Q: The target is a GDSL-like lipase/acylhydrolase family protein from Micrococcales. How does the starting design, a 91-residue minibinder, sit on it?

Target: MRIAETVGAPRVVLSSIPPLDDAPELATELNSYLEDLAGEQGWEWVDAAAGLRDGERFAPGMASDGVHPTQEGARVIGEAVREAVSG

Starting design: NEAVEAAKLQFEEALEGLKSSKKAKAVPVDTKEAYRYKGDLEKAKKALKKAIEKALKEAESKSPEELKKEFEEAVKKGKFWGFFQGLYKIN

Computed backbone of the complex, before any changes:
Amino acid sequence: MRIAETVGAPRVVLSSIPPLDDAPELATELNSYLEDLAGEQGWEWVDAAAGLRDGERFAPGMASDGVHPTQEGARVIGEAVREAVSG
Amino acid sequence: NEAVEAAKLQFEEALEGLKSSKKAKAVPVDTKEAYRYKGDLEKAKKALKKAIEKALKEAESKSPEELKKEFEEAVKKGKFWGFFQGLYKIN
């Protein structure tokens, strides 16, 4: 395929997934796996969910149901992604 | 509803970072299949990798606007089980 040579190699930034309060160890292990996968693929890794966590669960105010981030949690993720890509 | 609004804000914040790159895309990844395997970490990992590969492949032919629309529709249906992930393509 010659299109990639013409355009240049794409930059991929993979972000962490938020916690799961009902399965905190699963989210932690999946994030470890995603970071390793990014390294294997040559993708950048950003732990965008770092500011959402208190331990392995959502910090207060970051999710309404233990799964979906609140508006504040969503802002934290977006800020981290924006910072990672603005280089 | 609150979950829908949070997902929109998350997507909008990622798009704000993308405005400086004409080729970057925010690619939603469906984590539903991975979460079916809460008791089997290896199956959960495999399902998550497959979901990422599918999302990246499908995103190759889609505009940023199409991807935003698909994310919003999935959230409205209450079927977005995972988390917003921003994958960016930059020249």
């Amino acid at each position: 395929m010659r299109i990639a040579e013409t355009v240049g190699a794409p930059r991929v930034v993979l972000s962490s997934i938020p916690p799961l309060d009902d399965a905190p160890e699963l989210a932690t292990e999946l994030n470890s796996y995603l970071e390793d996968l990014a390294g294997e693929q040559g993708w950048e890794w950003v732990d965008a969910a770092a500011g959402l966590r208190d331990g392995e669960r959502f910090a207060p105010g970051m999710a309404s149901d233990g799964v979906h981030p609140t508006q504040e949690g969503a802002r934290v993720i977006g800020e981290a992604v924006r910072e990672a890509v603005s280089g | 509803n609150e979950a829908v609004e949070a997902a929109k804000l998350q997507f909008e914040e990622a798009l704000e970072g993308l405005k400086s790159s004409k080729k970057a895309k925010a690619v939603p990844v469906d984590t539903k299949e991975a979460y079916r395997y809460k008791g089997d970490l290896e199956k959960a990992k495999k399902a998550l990798k497959k979901a990422i590969e599918k999302a990246l492949k499908e995103a190759e032919s889609k505009s940023p606007e199409e991807l935003k629309k698909e994310f919003e529709e999935a959230v409205k249906k209450g079927k977005f089980w995972g988390f917003f992930q921003g994958l960016y393509k930059i020249n």

A: The binder's first helix lies against target His68, Thr70, Gln71, Ala74 and Ile77, and its second reaches target Leu20. Its third covers target Glu29, Leu30, Tyr33, Leu34 and Trp43, while its second strand runs beside the target strand spanning Arg11 to Ser15. All structures and binding effects here are computed, not measured.

Q: What happens when the binder has glutamine in place of Glu16 and valine in place of Leu41?

A: Glu16, in the first helix, has no stable target contact, and Leu41, in the third, touches target Glu29. Predicted binding is about the same, so the start remains the running best. The binder shifts, but Val41 keeps that contact and Gln16 gains none.

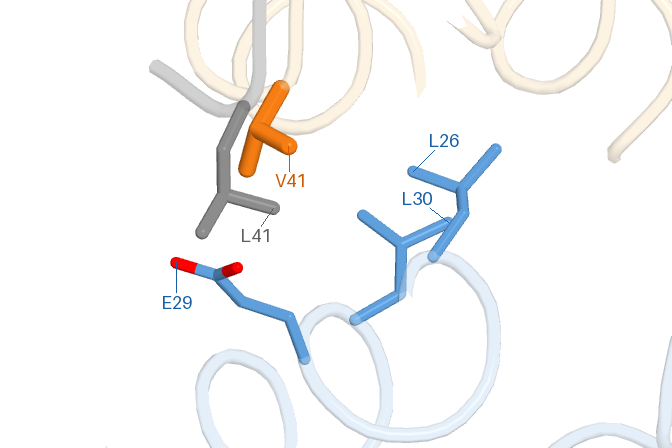
Valine (orange) in place of Leu41 (gray), with target Leu26, Glu29 and Leu30 (blue). Here and below, any dashes link polar atoms that lie close in one sampled model; only those that persist from model to model count as bonds in the text.

Q: And tyrosine in place of Leu48?

A: This third-helix leucine rests on target Leu30 and Leu34. The mutation is predicted to destabilize the complex. Tyrosine keeps both contacts and adds target Ile17, but the binder moves and its Lys38 leaves target Ala23 and Leu26. The ring may be too bulky here.

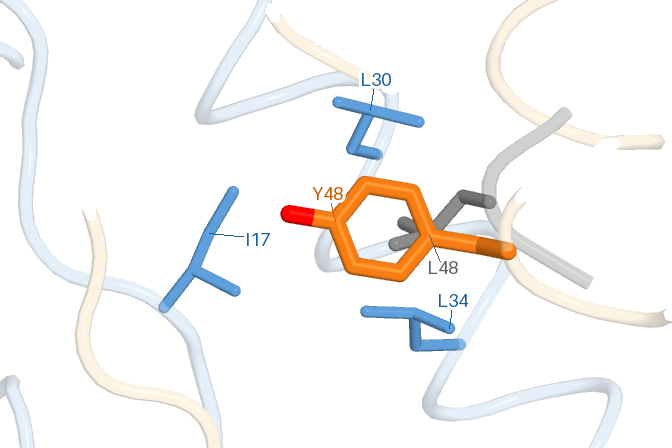
Tyrosine in place of Leu48, with target Ile17, Leu30 and Leu34.

Q: What about glutamine in place of Leu48, with valine in place of Gln85?

A: Leu48 meets those same target leucines, while Gln85, on the second strand, touches target Ile17 and hydrogen-bonds to the backbone of target Ser15. The design underperforms in silico. It cannot be placed reliably, so its contacts are unknown. A polar group among leucines could be costly, but either mutation may be responsible.

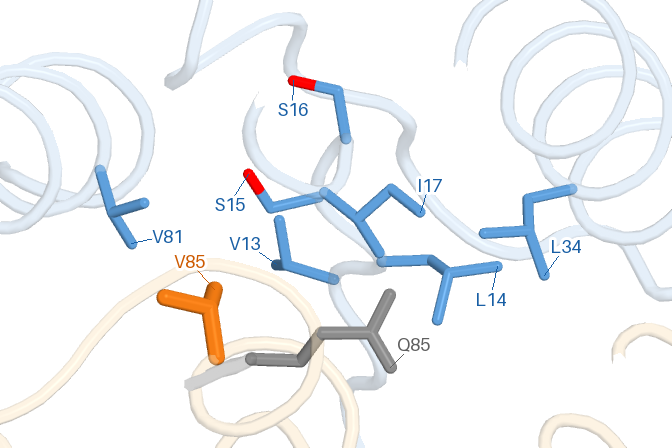
Valine in place of Gln85, with target Ser15, Ile17 and Leu34.

Q: What does isoleucine in place of Leu87 do?

A: Leu87, on the second strand, lies against target Leu14. Predicted affinity increases, making this the running best. Isoleucine keeps that partner as the binder shifts. Side chains that branch near the backbone favor strands, which may help.

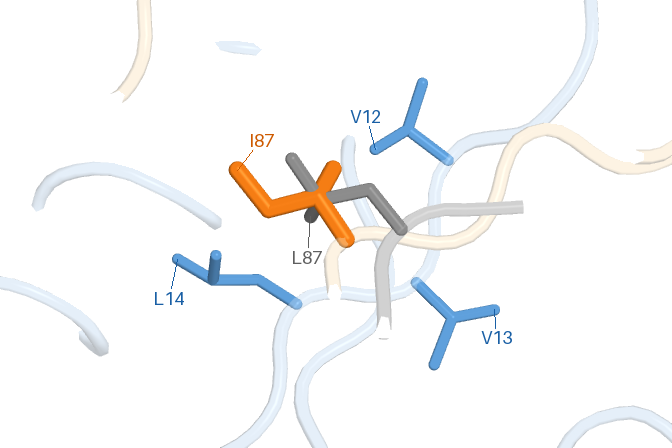
Isoleucine in place of Leu87, with target Val12, Val13 and Leu14.

Q: With Ile87 kept, how does isoleucine in place of Gln85 fare?

A: Gln85 now touches target Leu14 and Ile17 and bonds to target Ser15. The predicted effect is neutral, and the mutation is not kept. Isoleucine only grazes target Leu14 and Ser15, suggesting that the hydrogen bond is dispensable.

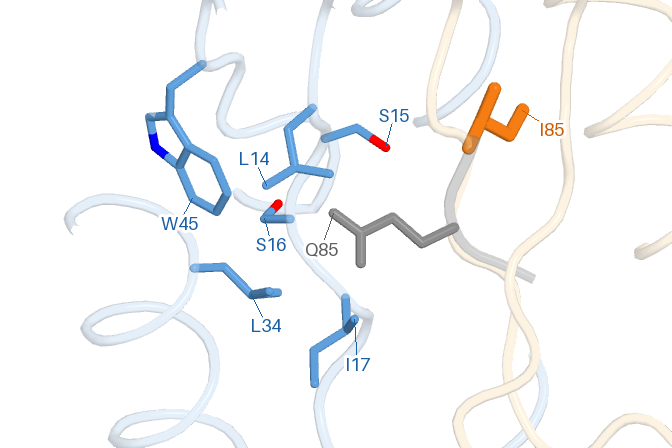
Isoleucine in place of Gln85, with target Leu14, Ser15 and Ile17.

Q: And histidine in place of Glu16, with leucine in place of Asn91?

A: In the running best, Glu16 meets target Arg82, and the terminal Asn91 brushes target Pro10. Predicted binding is weaker. Neither new residue holds a contact, and the binder moves, losing first-helix contacts with target Gln71, Ile77 and Val85. Those losses may explain the result, though neither mutation is isolated.

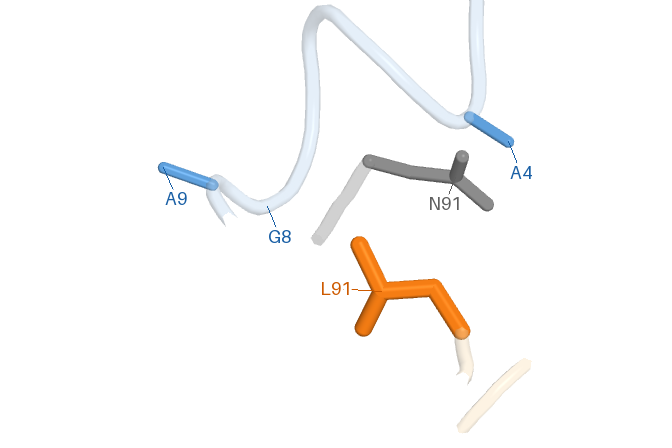
Leucine in place of Asn91, old binder overlaid on the new pose, with target Ala4, Gly8 and Ala9.

Q: What about valine in place of both Ile87 and Lys89?

A: Ile87 rests on target Leu14, while Lys89 skims target Arg11 and Val12. Predicted affinity is essentially unchanged, and the running best stands. Both valines make only glancing contacts along target Pro10 to Leu14. Opposing effects could be cancelling.

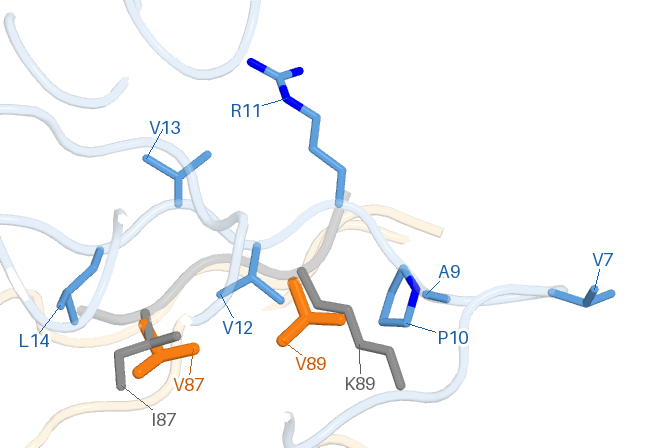
Valine in place of Ile87 and Lys89, with target Pro10 through Leu14.

Q: And isoleucine in place of Tyr35, with threonine in place of Phe83?

A: Tyr35, in the second helix, contacts target Ile17, Leu20 and Leu30, and Phe83, in a loop, meets target Pro18. The predicted effect is negative. The binder shifts, Ile35 has no lasting contact, and Thr83 only brushes the target. Lost aromatic packing is a likely cause, though each ring's share is unknown.

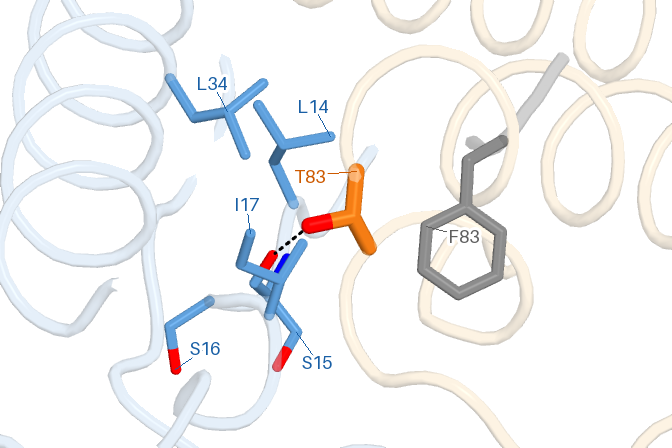
Threonine in place of Phe83, old binder overlaid on the new pose, with target Leu14, Ser15, Ile17 and Leu34.

Q: What comes of alanine in place of Gln10 and serine in place of Glu16?

A: These first-helix residues touch target Ile77 and Arg82, respectively. The design performs about equally in silico and is not kept. Ala10 meets target Ala74, and Ser16 grazes target Arg82, so neither long side chain seems essential.

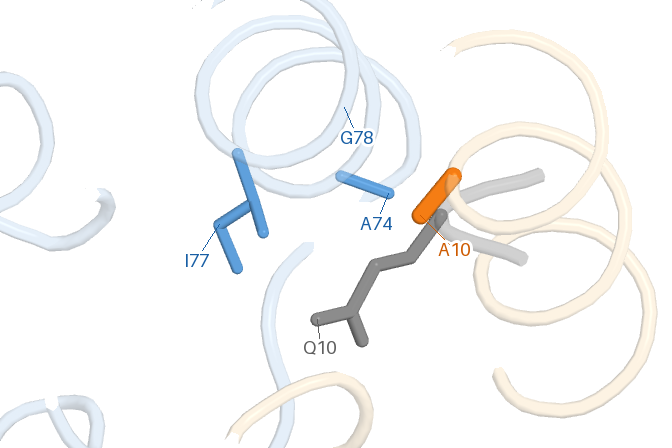
Alanine in place of Gln10, with target Ala74, Ile77 and Gly78.

Q: And serine in place of Val4?

A: Val4, early in the first helix, has no consistent target contact. Predicted binding holds level, and valine stays. Serine makes no contact either, probably explaining the indifference.

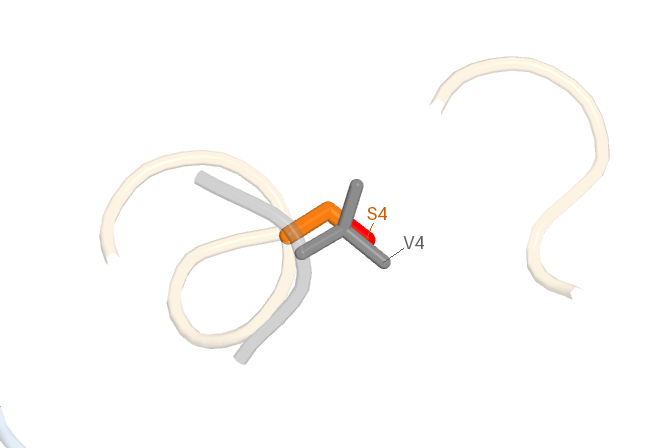
Serine in place of Val4, with no target residue near enough to show.

Q: How about arginine in place of Gln85?

A: Gln85 still engages target Leu14, Ser15 and Ile17. Predicted affinity is about the same, leaving the running best in place. Arginine finds no stable partner, again suggesting that glutamine's contacts add little.

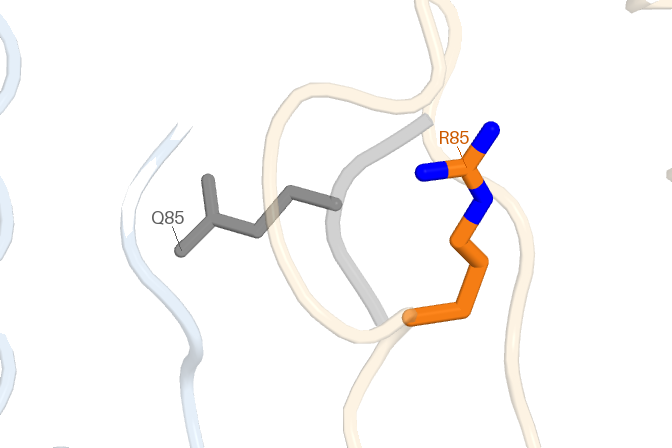
Arginine in place of Gln85, old binder overlaid on the new pose, with no target residue near enough to show.

Q: What about valine in place of Thr31, with isoleucine in place of Gln85?

A: Thr31, in the second helix, lightly touches target Ile17, and Gln85 has the contacts just described. The pair is predicted to stabilize the complex and joins the running best. Val31 still only brushes target Ile17, and Ile85 skims target Val13 to Ser15. Since Ile85 alone is neutral, Val31 appears to matter, at least alongside it. The contacts do not show why.

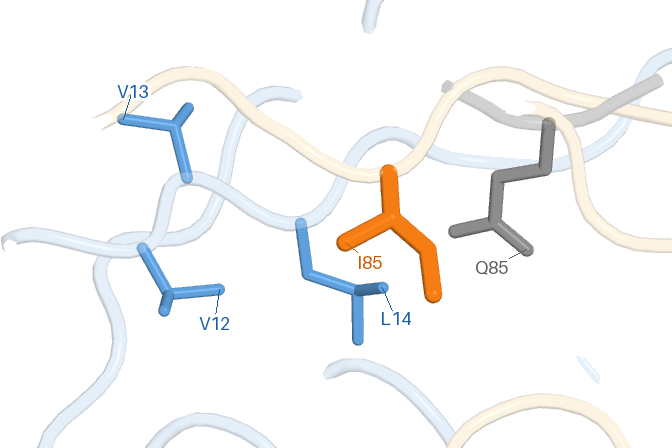
Isoleucine in place of Gln85, old binder overlaid on the new pose, with target Val12, Val13 and Leu14.

Q: From there, what does isoleucine in place of Lys89 do?

A: Lys89 sits near target Arg11, another positive charge. Predicted binding is stronger, and this becomes the running best. Ile89 settles against target Pro10, while binder Phe83 gains target Val67 and binder Ile85 gains target Leu34. Relieved repulsion and added packing may both contribute. The earlier valine also removes the charge, but makes little contact and comes with another mutation.

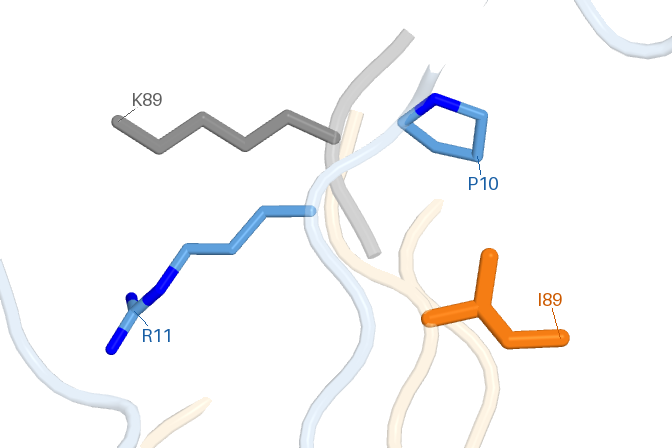
Isoleucine in place of Lys89, old binder overlaid on the new pose, with target Pro10 and Arg11.

Q: And glutamate in place of Ile85?

A: Ile85 now lies against target Ile17 and Leu34. Predicted affinity decreases. Glutamate keeps only the contact with target Ile17. It probably pays for holding a charge against a nonpolar surface, which the earlier arginine does not engage.

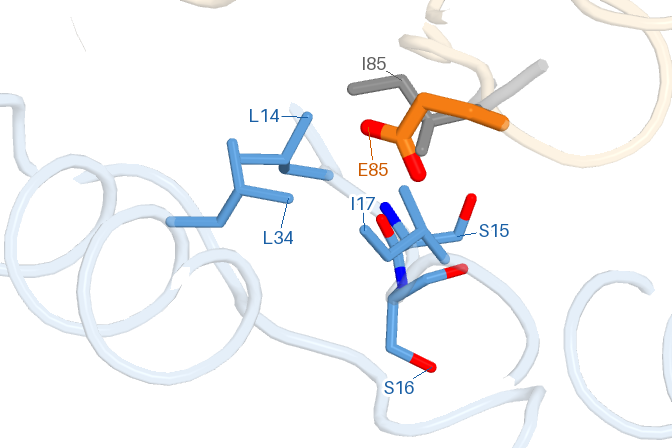
Glutamate in place of Ile85, with target Leu14, Ile17 and Leu34.

Q: What happens with serine in place of Glu13?

A: Glu13, in the first helix, touches target Gly78 and forms a salt bridge with target Arg82, although target Glu79 is close. The design underperforms the running best in silico. Serine retains only target Gly78, suggesting that the salt bridge outweighs the nearby repulsion.

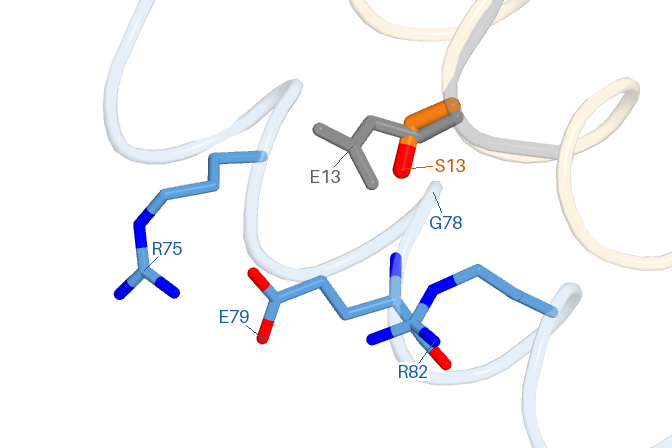
Serine in place of Glu13, with target Gly78, Glu79 and Arg82.

Q: And valine in place of Gln10, with isoleucine in place of Asn91?

A: Gln10 contacts target Ala74 and Ile77, and Asn91 grazes target Pro10. The predicted effect is negative. Valine keeps both partners and isoleucine rests on target Pro10, so these contacts offer no explanation. Valine's poor fit to helices could matter, as could a hydrophobic chain end.

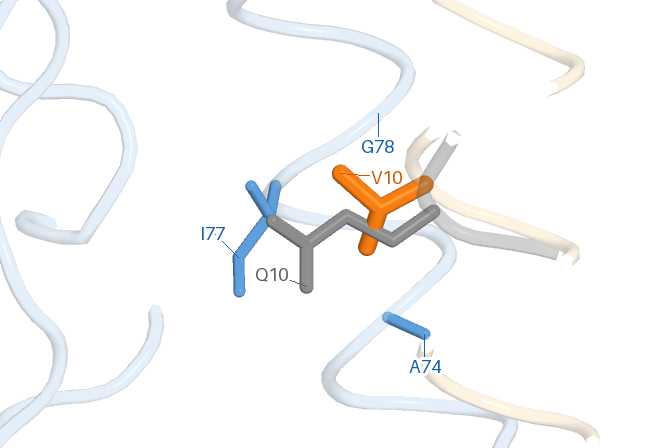
Valine in place of Gln10, with target Ala74, Ile77 and Gly78.

Q: Which design is best overall?

A: The one with valine in place of Thr31 and isoleucine in place of Gln85, Leu87 and Lys89. Its predicted binding is far stronger than the start's, and its interface is modelled with confidence.

Final design: NEAVEAAKLQFEEALEGLKSSKKAKAVPVDVKEAYRYKGDLEKAKKALKKAIEKALKEAESKSPEELKKEFEEAVKKGKFWGFFIGIYIIN

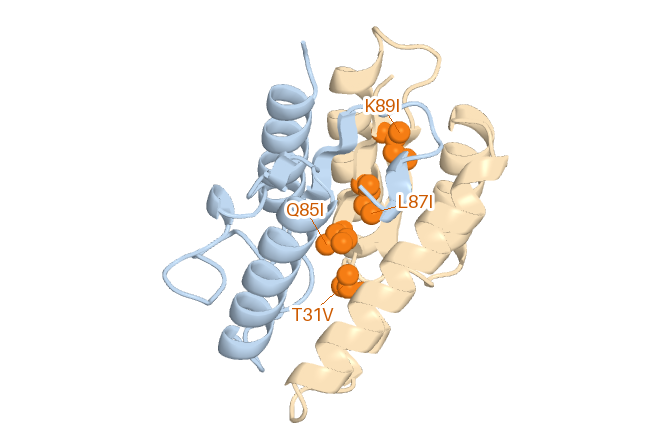
The final complex, with the target pale blue, the binder pale orange and the mutated side chains as orange spheres.

Q: What does this target want from a binder?

A: The predictions favor a hydrophobic strand paired with the target's own. Binder Gly86, Tyr88 and Ile90 form backbone hydrogen bonds with target Ser15, Val13 and Arg11. Binder isoleucines at 85, 87 and 89 cover target Ile17, Leu34, Leu14 and Pro10, with valine favored at binder position 31 alongside them.

In the binder's helices, the predictions favor an acid at 13 facing target Arg82 and leucine at 48 against target Leu30 and Leu34. Binder positions 4, 16 and 41 appear more tolerant.

They disfavor tyrosine at binder position 48, glutamate at 85, serine at 13, and losing the rings of Tyr35 and Phe83 together. Hydrophobic replacements for binder Asn91 also merit caution, though that evidence comes only from paired mutations.